User: The target is a bacterial DUF4430 domain-containing protein.

Target sequence: MKVAITPGFSELFIVVNPTGKITREGLLTINMPWLYAPWPDARETGVIETEVEGDTPRALLAALAEAYKHAGVDFEPISPKTNDMDEDYDVWINDKNYVAIPDGINTRLKDGDRVKVKILWRWDG

Starting nanobody, numbered sequentially like the target: QVQLQESGGGLVQPGGSLRLSCAASGSTSNIYGMGWYRQVPGKERELVATILPGSIRTFADSARGRFTISRGNAKNTVYLQMNNLKPEDTAVYYCWSQSYPYDYDGTWGQGTQVTVSS

Modelled complex:
């Protein structure tokens, strides 16, 4: 599947097989300096466009993790210990939390589906 | 302000391991990320590893595969696990914290000496 990824402050907004132009959302400060490491040219547009194997949020996240690993960034939203979402991450599929969806992150994605990955800020005092 | 307290440095033989610790205190609600730099006399400080929100980790090429970085259970503690140490890893290791993604000045610890003797 083709995906277009745009950043929020601490989120990834992902559109599956987009049919129109995807542009960077607003002028928000990006809190993810590692974001463009596998795709440095995307820094200019603010939009990562790539193709990944599979059709589920699990497959999407696994492919992103592999791309980041090759760029020297250890990004593991799916915990290898539990084979489920790491506690620092949350996922919405078309504005529904994955916990409320019967197949969760194994849900089959369709063209134009929206996946939001939120990175929870856990660095507290 | 943030204060950083390092520990765990020492003398080790080639192929050995060390675990460095850094505890942050003070205004820790402002920490975006933490990490480790090292400095060999006569050279600039170089990045070794960082840990960011979501447990995102970055490594210098020289550290990849041999070092790991993690958060401890204690508040605002970071560990650098160094394995398969080599003489070229001999340096002063500095804990470092940043208040935002591109804060290059940051806050530094006092440093801890790591010596790998052949």
């Amino acid at each position: 599947m083709k995906v277009a990824i745009t950043p929020g402050f601490s989120e990834l907004f992902i559109v599956v097989n987009p049919t129109g132009k995807i542009t960077r959302e607003g002028l928000l400060t990006i809190n993810m300096p590692w974001l463009y490491a596998p795709w440095p040219d995307a820094r200019e547009t603010g939009v990562i466009e790539t193709e990944v194997e599979g059709d589920t949020p699990r497959a999407l996240l696994a492919a992103l993790a592999e791309a980041y690993k090759h760029a020297g960034v250890d990004f593991e939203p799916i915990s290898p210990k539990t084979n489920d979402m790491d506690e620092d991450y949350d996922v919405w599929i078309n504005d529904k939390n994955y916990v409320a969806i019967p197949d969760g992150i194994n849900t089959r994605l369709k063209d134009g589906d929206r996946v939001k990955v939120k990175i929870l800020w856990r660095w507290d005092g | 302000q943030v204060q950083l307290q390092e520990s765990g440095g020492g003398l080790v033989q080639p192929g050995g391991s060390l675990r460095l610790s850094c505890a942050a205190s003070g205004s820790t609600s402002n920490i975006y990320g933490m990490g480790w730099y090292r400095q060999v006399p006569g050279k600039e400080r170089e990045l070794v590893a960082t840990i960011l929100p979501g447990s995102i980790r970055t490594f210098a090429d020289s550290a990849r595969g041999r070092f790991t970085i993690s958060r401890g259970n204690a508040k605002n503690t970071v560990y650098l696990q160094m394995n398969n140490l080599k003489p070229e890893d001999t340096a002063v290791y500095y804990c470092w914290s940043q208040s935002y993604p591109y804060d290059y000045d940051g806050t530094w610890g006092q440093g801890t000496q790591v010596t790998v003797s052949s």

Advisor: All structures and binding changes here are computational predictions, not measurements.

User: The first round pairs I31E and Y32L in the binder's CDR1. I31 packs against target W123, and Y32 hydrogen-bonds to target N31's backbone. What happens?

Advisor: The pair is predicted to weaken binding sharply, leaving no reliable pose. Placing charge beside tryptophan and removing a hydrogen-bonding group could both hurt.

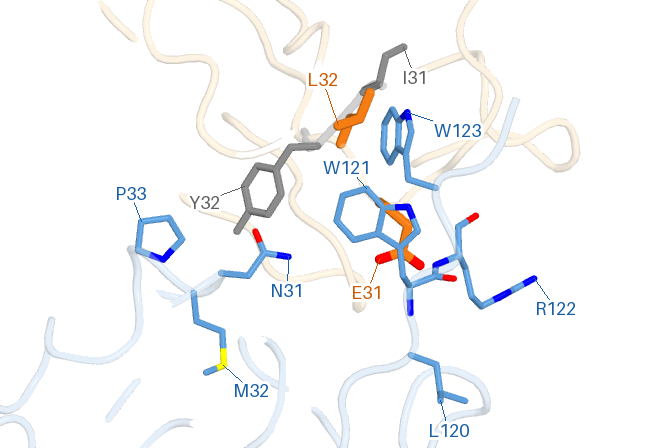
I31E and Y32L overlaid on the parent pose near target N31 and W123, with old side chains gray, new ones orange and target residues blue. Each close-up shows one of several predicted models, with close polar atoms joined by dashes; only those that persist from model to model count as bonds in the text.

User: What about Y102E in CDR3, where the tyrosine has no consistent contact?

Advisor: Predicted binding is essentially unchanged, so the parent sequence stays. Glutamate only grazes target T29 and N31, suggesting this side chain matters little.

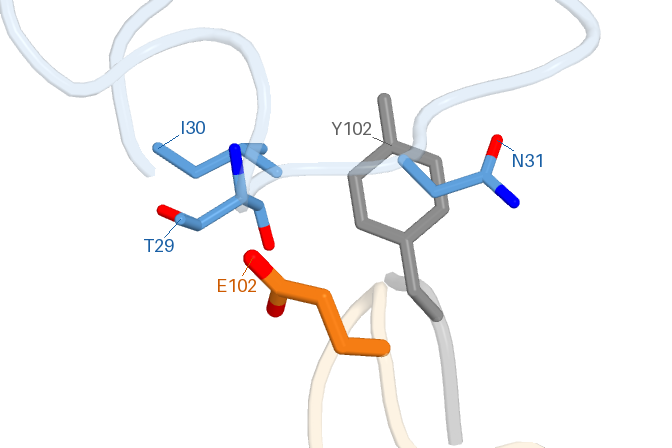
Y102E near target T29, I30 and N31, with the parent overlaid on the new pose.

User: And T58E in CDR2? The threonine brushes target G72 and V73.

Advisor: It is computed to be unfavorable, and the pose becomes uncertain. A carboxylate probably suits this nonpolar patch poorly.

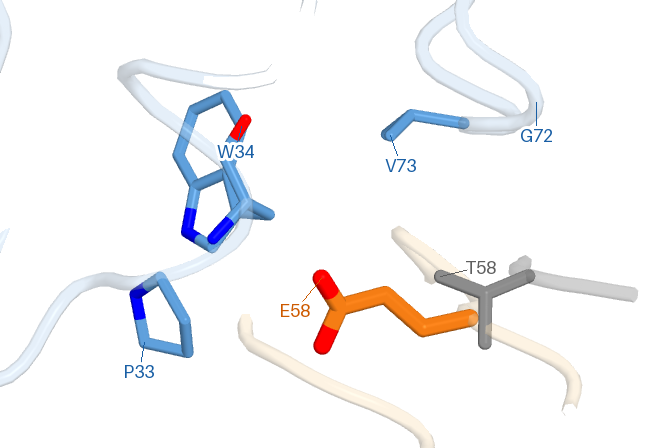
T58E beside target P33, W34, G72 and V73.

User: Binder R57 forms a backbone-to-backbone hydrogen bond with target D74. How does R57F fare?

Advisor: It is predicted to weaken binding greatly, with no dependable pose. A rigid ring beside the aspartate may disturb that backbone pairing.

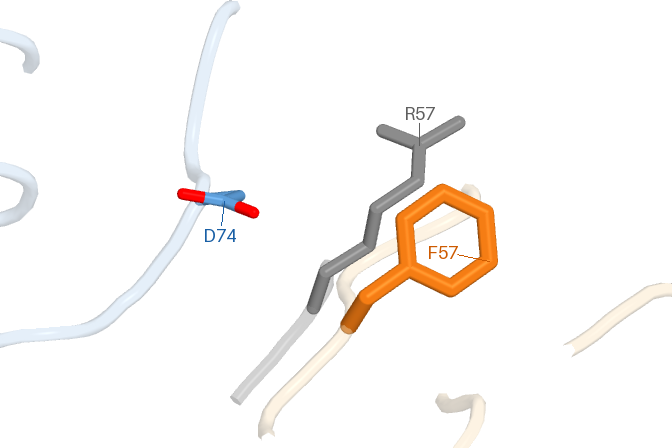
R57F beside target D74.

User: In CDR2, L52 rests against target W34. What does L52F do?

Advisor: It is predicted to strengthen binding and joins the parent sequence. Phenylalanine covers target P33 as well as W34, probably because its broad face suits both rings. Binder Y32 also gains a hydrogen bond to W34.

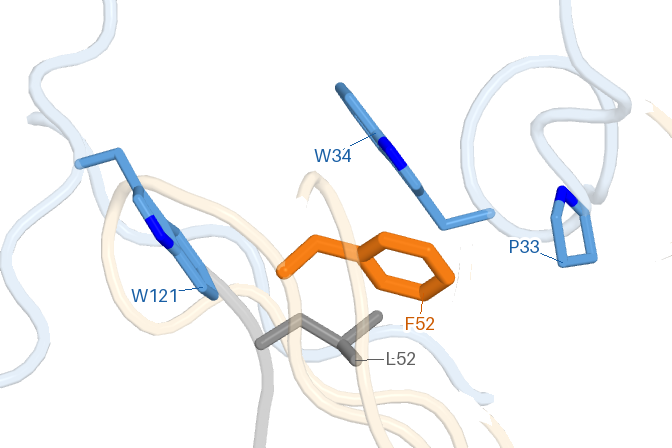
L52F with target P33, W34 and W121.

User: Next come I31L and T58Y. I31 touches target W123 and hydrogen-bonds to W121 through its backbone, while T58 now contacts target W34 and V73.

Advisor: The pair is computed to be favorable, and both carry forward. L31 keeps the same contacts, while Y58 spreads across target P33, W34, A37, G72 and V73. That wider nonpolar coverage is a plausible cause, though neither mutation is tested alone.

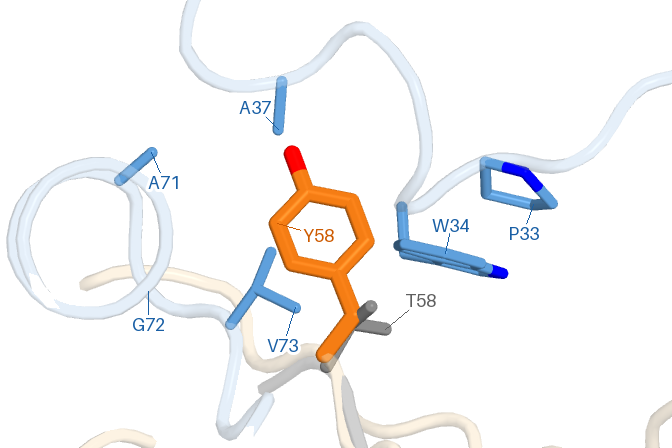
T58Y among target P33, W34, A37, G72 and V73.

User: What about Y104G? This CDR3 tyrosine lies along target T29, I30 and N31, pairing backbones with N31.

Advisor: The mutation is predicted to weaken binding. Glycine holds no stable contact, and binder Q98 loses target I30. Removing the side chain likely costs packing and loosens the loop.

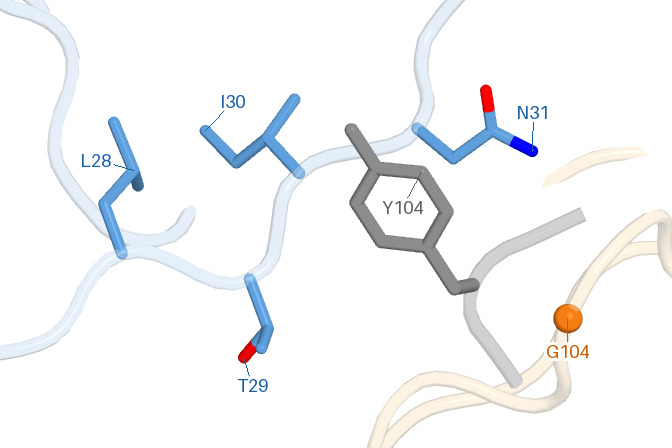
Y104G beside target residues L28 through N31.

User: Now take I51M with D105Q. I51 in CDR2 contacts target W123, and D105 in CDR3 skims target N31.

Advisor: Together they are computed to be unfavorable. M51 still meets W123, but Q105 has no lasting contact and binder Y104 loses its backbone bond to N31. CDR3 may shift, though either mutation could be responsible.

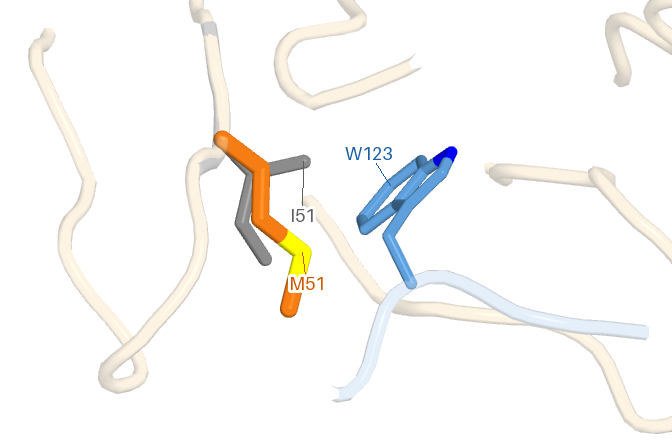
I51M beside target W123.

User: How about G54S and I56N in CDR2? G54's backbone hydrogen-bonds to target Y89, and I56 sits against target W34 and F75.

Advisor: They are predicted to weaken binding severely, and no trustworthy pose emerges. Serine may strain a turn that needs glycine, while asparagine brings polarity to an aromatic pocket.

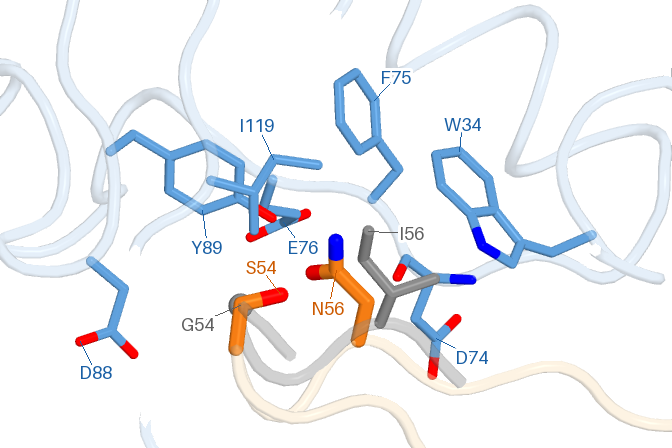
G54S and I56N overlaid on the parent pose near target W34, F75 and Y89.

User: This round combines Y58N and Q98G. Y58 covers the target patch from P33 to V73, while Q98 in CDR3 touches target I30 and hydrogen-bonds to N31's backbone.

Advisor: The combination is computed to be highly unfavorable. N58 retains only V73, and G98 has no regular partner. Both losses probably contribute.

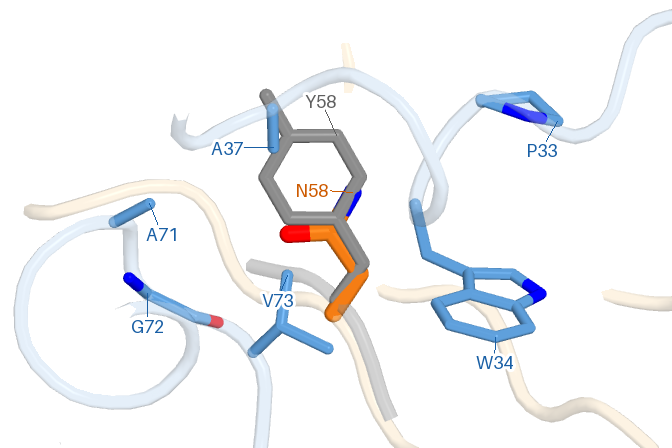
Y58N among target P33, W34, A37, G72 and V73.

User: D103 in CDR3 only lightly touches target T29 and I30. What does D103A do?

Advisor: It is predicted to weaken binding. Alanine makes no persistent contact, and binder P101 loses its backbone hydrogen bond to T29. The aspartate may help shape the loop.

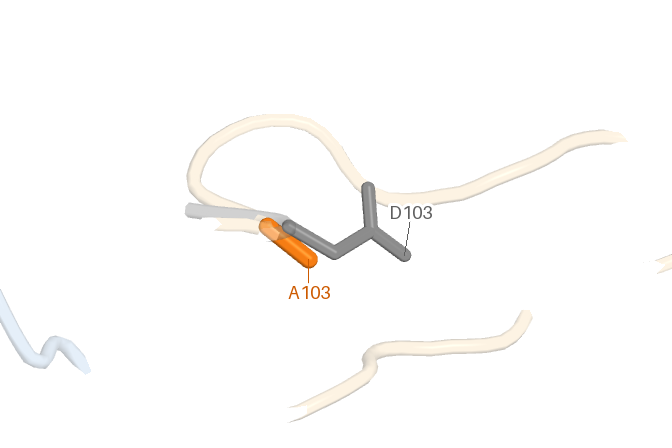
D103A, with no target residue close enough to draw.

User: And I56L, where the binder's isoleucine meets target W34 and F75?

Advisor: This is computed to be strongly unfavorable. Leucine keeps both contacts and adds target V73, although binder L31 loses its bond to target W121. The contacts don't readily explain so large a drop; isoleucine's branching may matter.

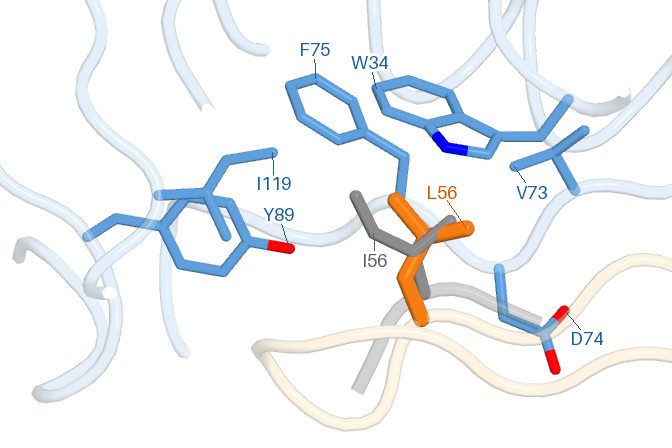
I56L with target W34, V73, F75 and Y89.

User: What about I51Y with F59T in CDR2? I51 touches target W123, and F59 pairs backbones with target G72.

Advisor: They are predicted to strengthen binding, and both enter the parent sequence. Each position keeps its contact, while binder Y32 trades its hydrogen bond to target W34 for one to S10 and packs against F9 and S10. The benefit may be indirect and can't be assigned to either mutation.

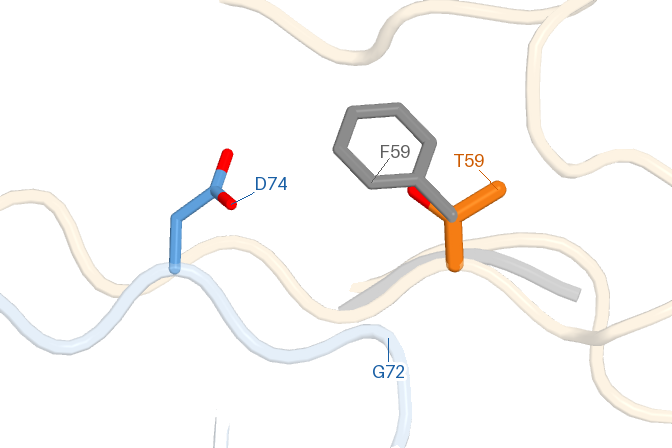
F59T beside target G72 and D74.

User: Next are R57M and Y104L. R57 pairs backbones with target D74. Y104 now does so with target T29, while contacting T29, I30 and N31.

Advisor: The pair is computed to be roughly neutral and isn't kept. Both backbone bonds survive, M57 adds packing against D74, and L104 retains T29 and I30. Arginine's charge and tyrosine's ring appear dispensable, unless opposing effects cancel.

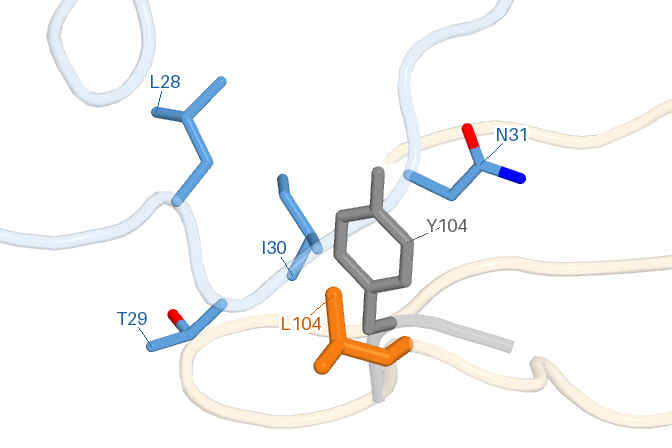
Y104L beside target residues L28 through N31.

User: How do Y58T and P101Y fare? Y58 contacts target P33, W34, A37 and V73, and P101 in CDR3 hydrogen-bonds to target T29 through its backbone.

Advisor: They are predicted to weaken binding substantially. Y101 keeps that bond and reaches target F9, but binder Y32 loses F9 and S10, and T58 holds only V73. Lost coverage at 58 and displacement of Y32 could both matter.

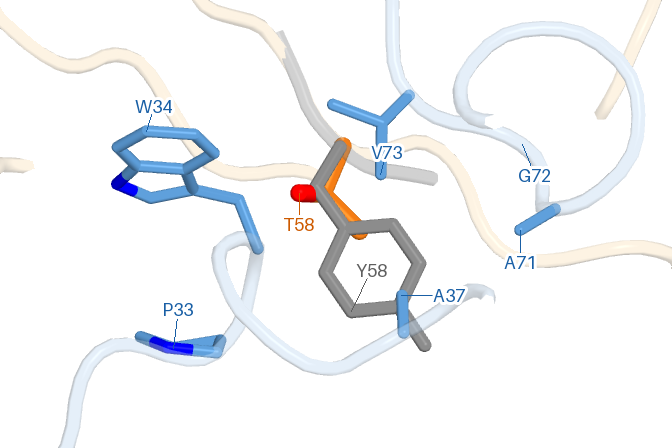
Y58T among target P33, W34, A37 and V73.

User: Suppose Y58T comes with R57Q instead, starting from Y58 on that same patch and R57 pairing backbones with target D74?

Advisor: That is computed to be very unfavorable too. Q57 preserves the backbone bond, but T58 again keeps only V73, and binder Y32 leaves target F9 and S10. The recurrence points toward position 58, without clearing R57Q.

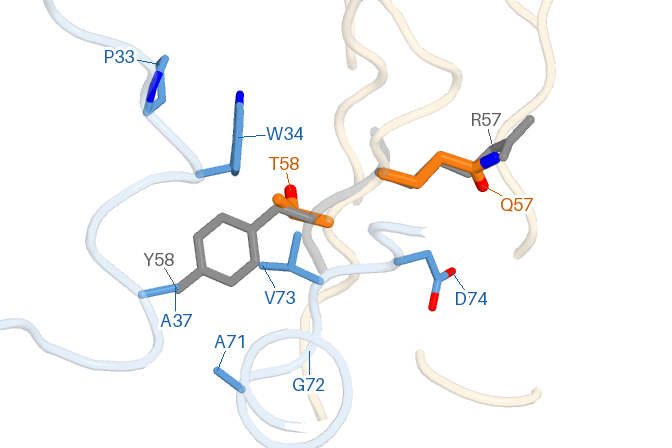
R57Q and Y58T near target P33, W34, V73 and D74.

User: And F52M with Y58N? F52 lies against target M32, P33 and W34, and Y58 against P33, W34, A37 and V73.

Advisor: The pair is predicted to weaken binding markedly. M52 keeps just W34 and N58 just V73. Both let go of P33, which likely benefits from the two rings.

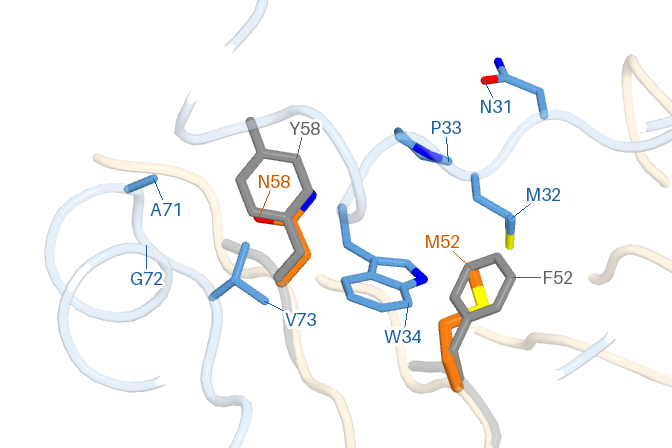
F52M and Y58N near target M32, P33, W34 and V73.

User: Which design is best overall, and what does this target want?

Advisor: The best carries I31L, I51Y, L52F, T58Y and F59T. It has a confidently modelled interface and is predicted to bind much more strongly than the starting nanobody.

Final sequence: QVQLQESGGGLVQPGGSLRLSCAASGSTSNLYGMGWYRQVPGKERELVATYFPGSIRYTADSARGRFTISRGNAKNTVYLQMNNLKPEDTAVYYCWSQSYPYDYDGTWGQGTQVTVSS

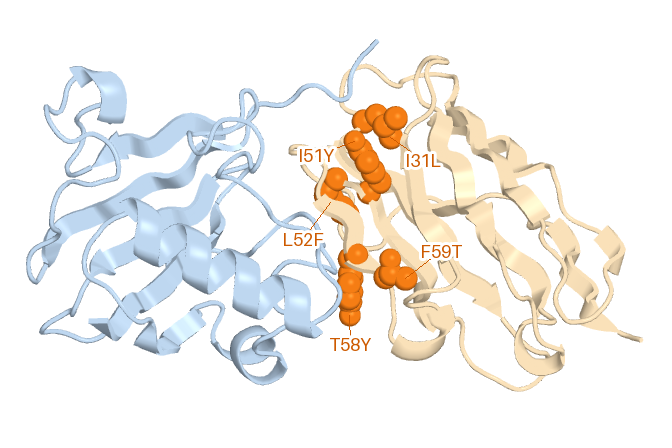
The final complex, with the target pale blue, the binder pale orange and side chains that differ from the start as orange spheres.

The predictions favor a CDR2-centered interface, with aromatic rings at binder positions 52 and 58 over target P33 and W34, and isoleucine specifically at 56 against W34 and F75. Binder L31, M34 and Y51 offer nonpolar surface to target W123, while Y32 packs and hydrogen-bonds around target S10.

They also favor preserving the backbone bonds from binder positions 54, 57 and 59 to target Y89, D74 and G72. In CDR3, they support keeping D103, probably Q98, and a sizable side chain at 104 along target T29 to N31.

The modelled results argue against charged or small polar residues at 58, phenylalanine at 57, glycine at 104 and even leucine at 56. Charge at 31 and replacement of G54 are also suspect, though each appears only alongside another mutation.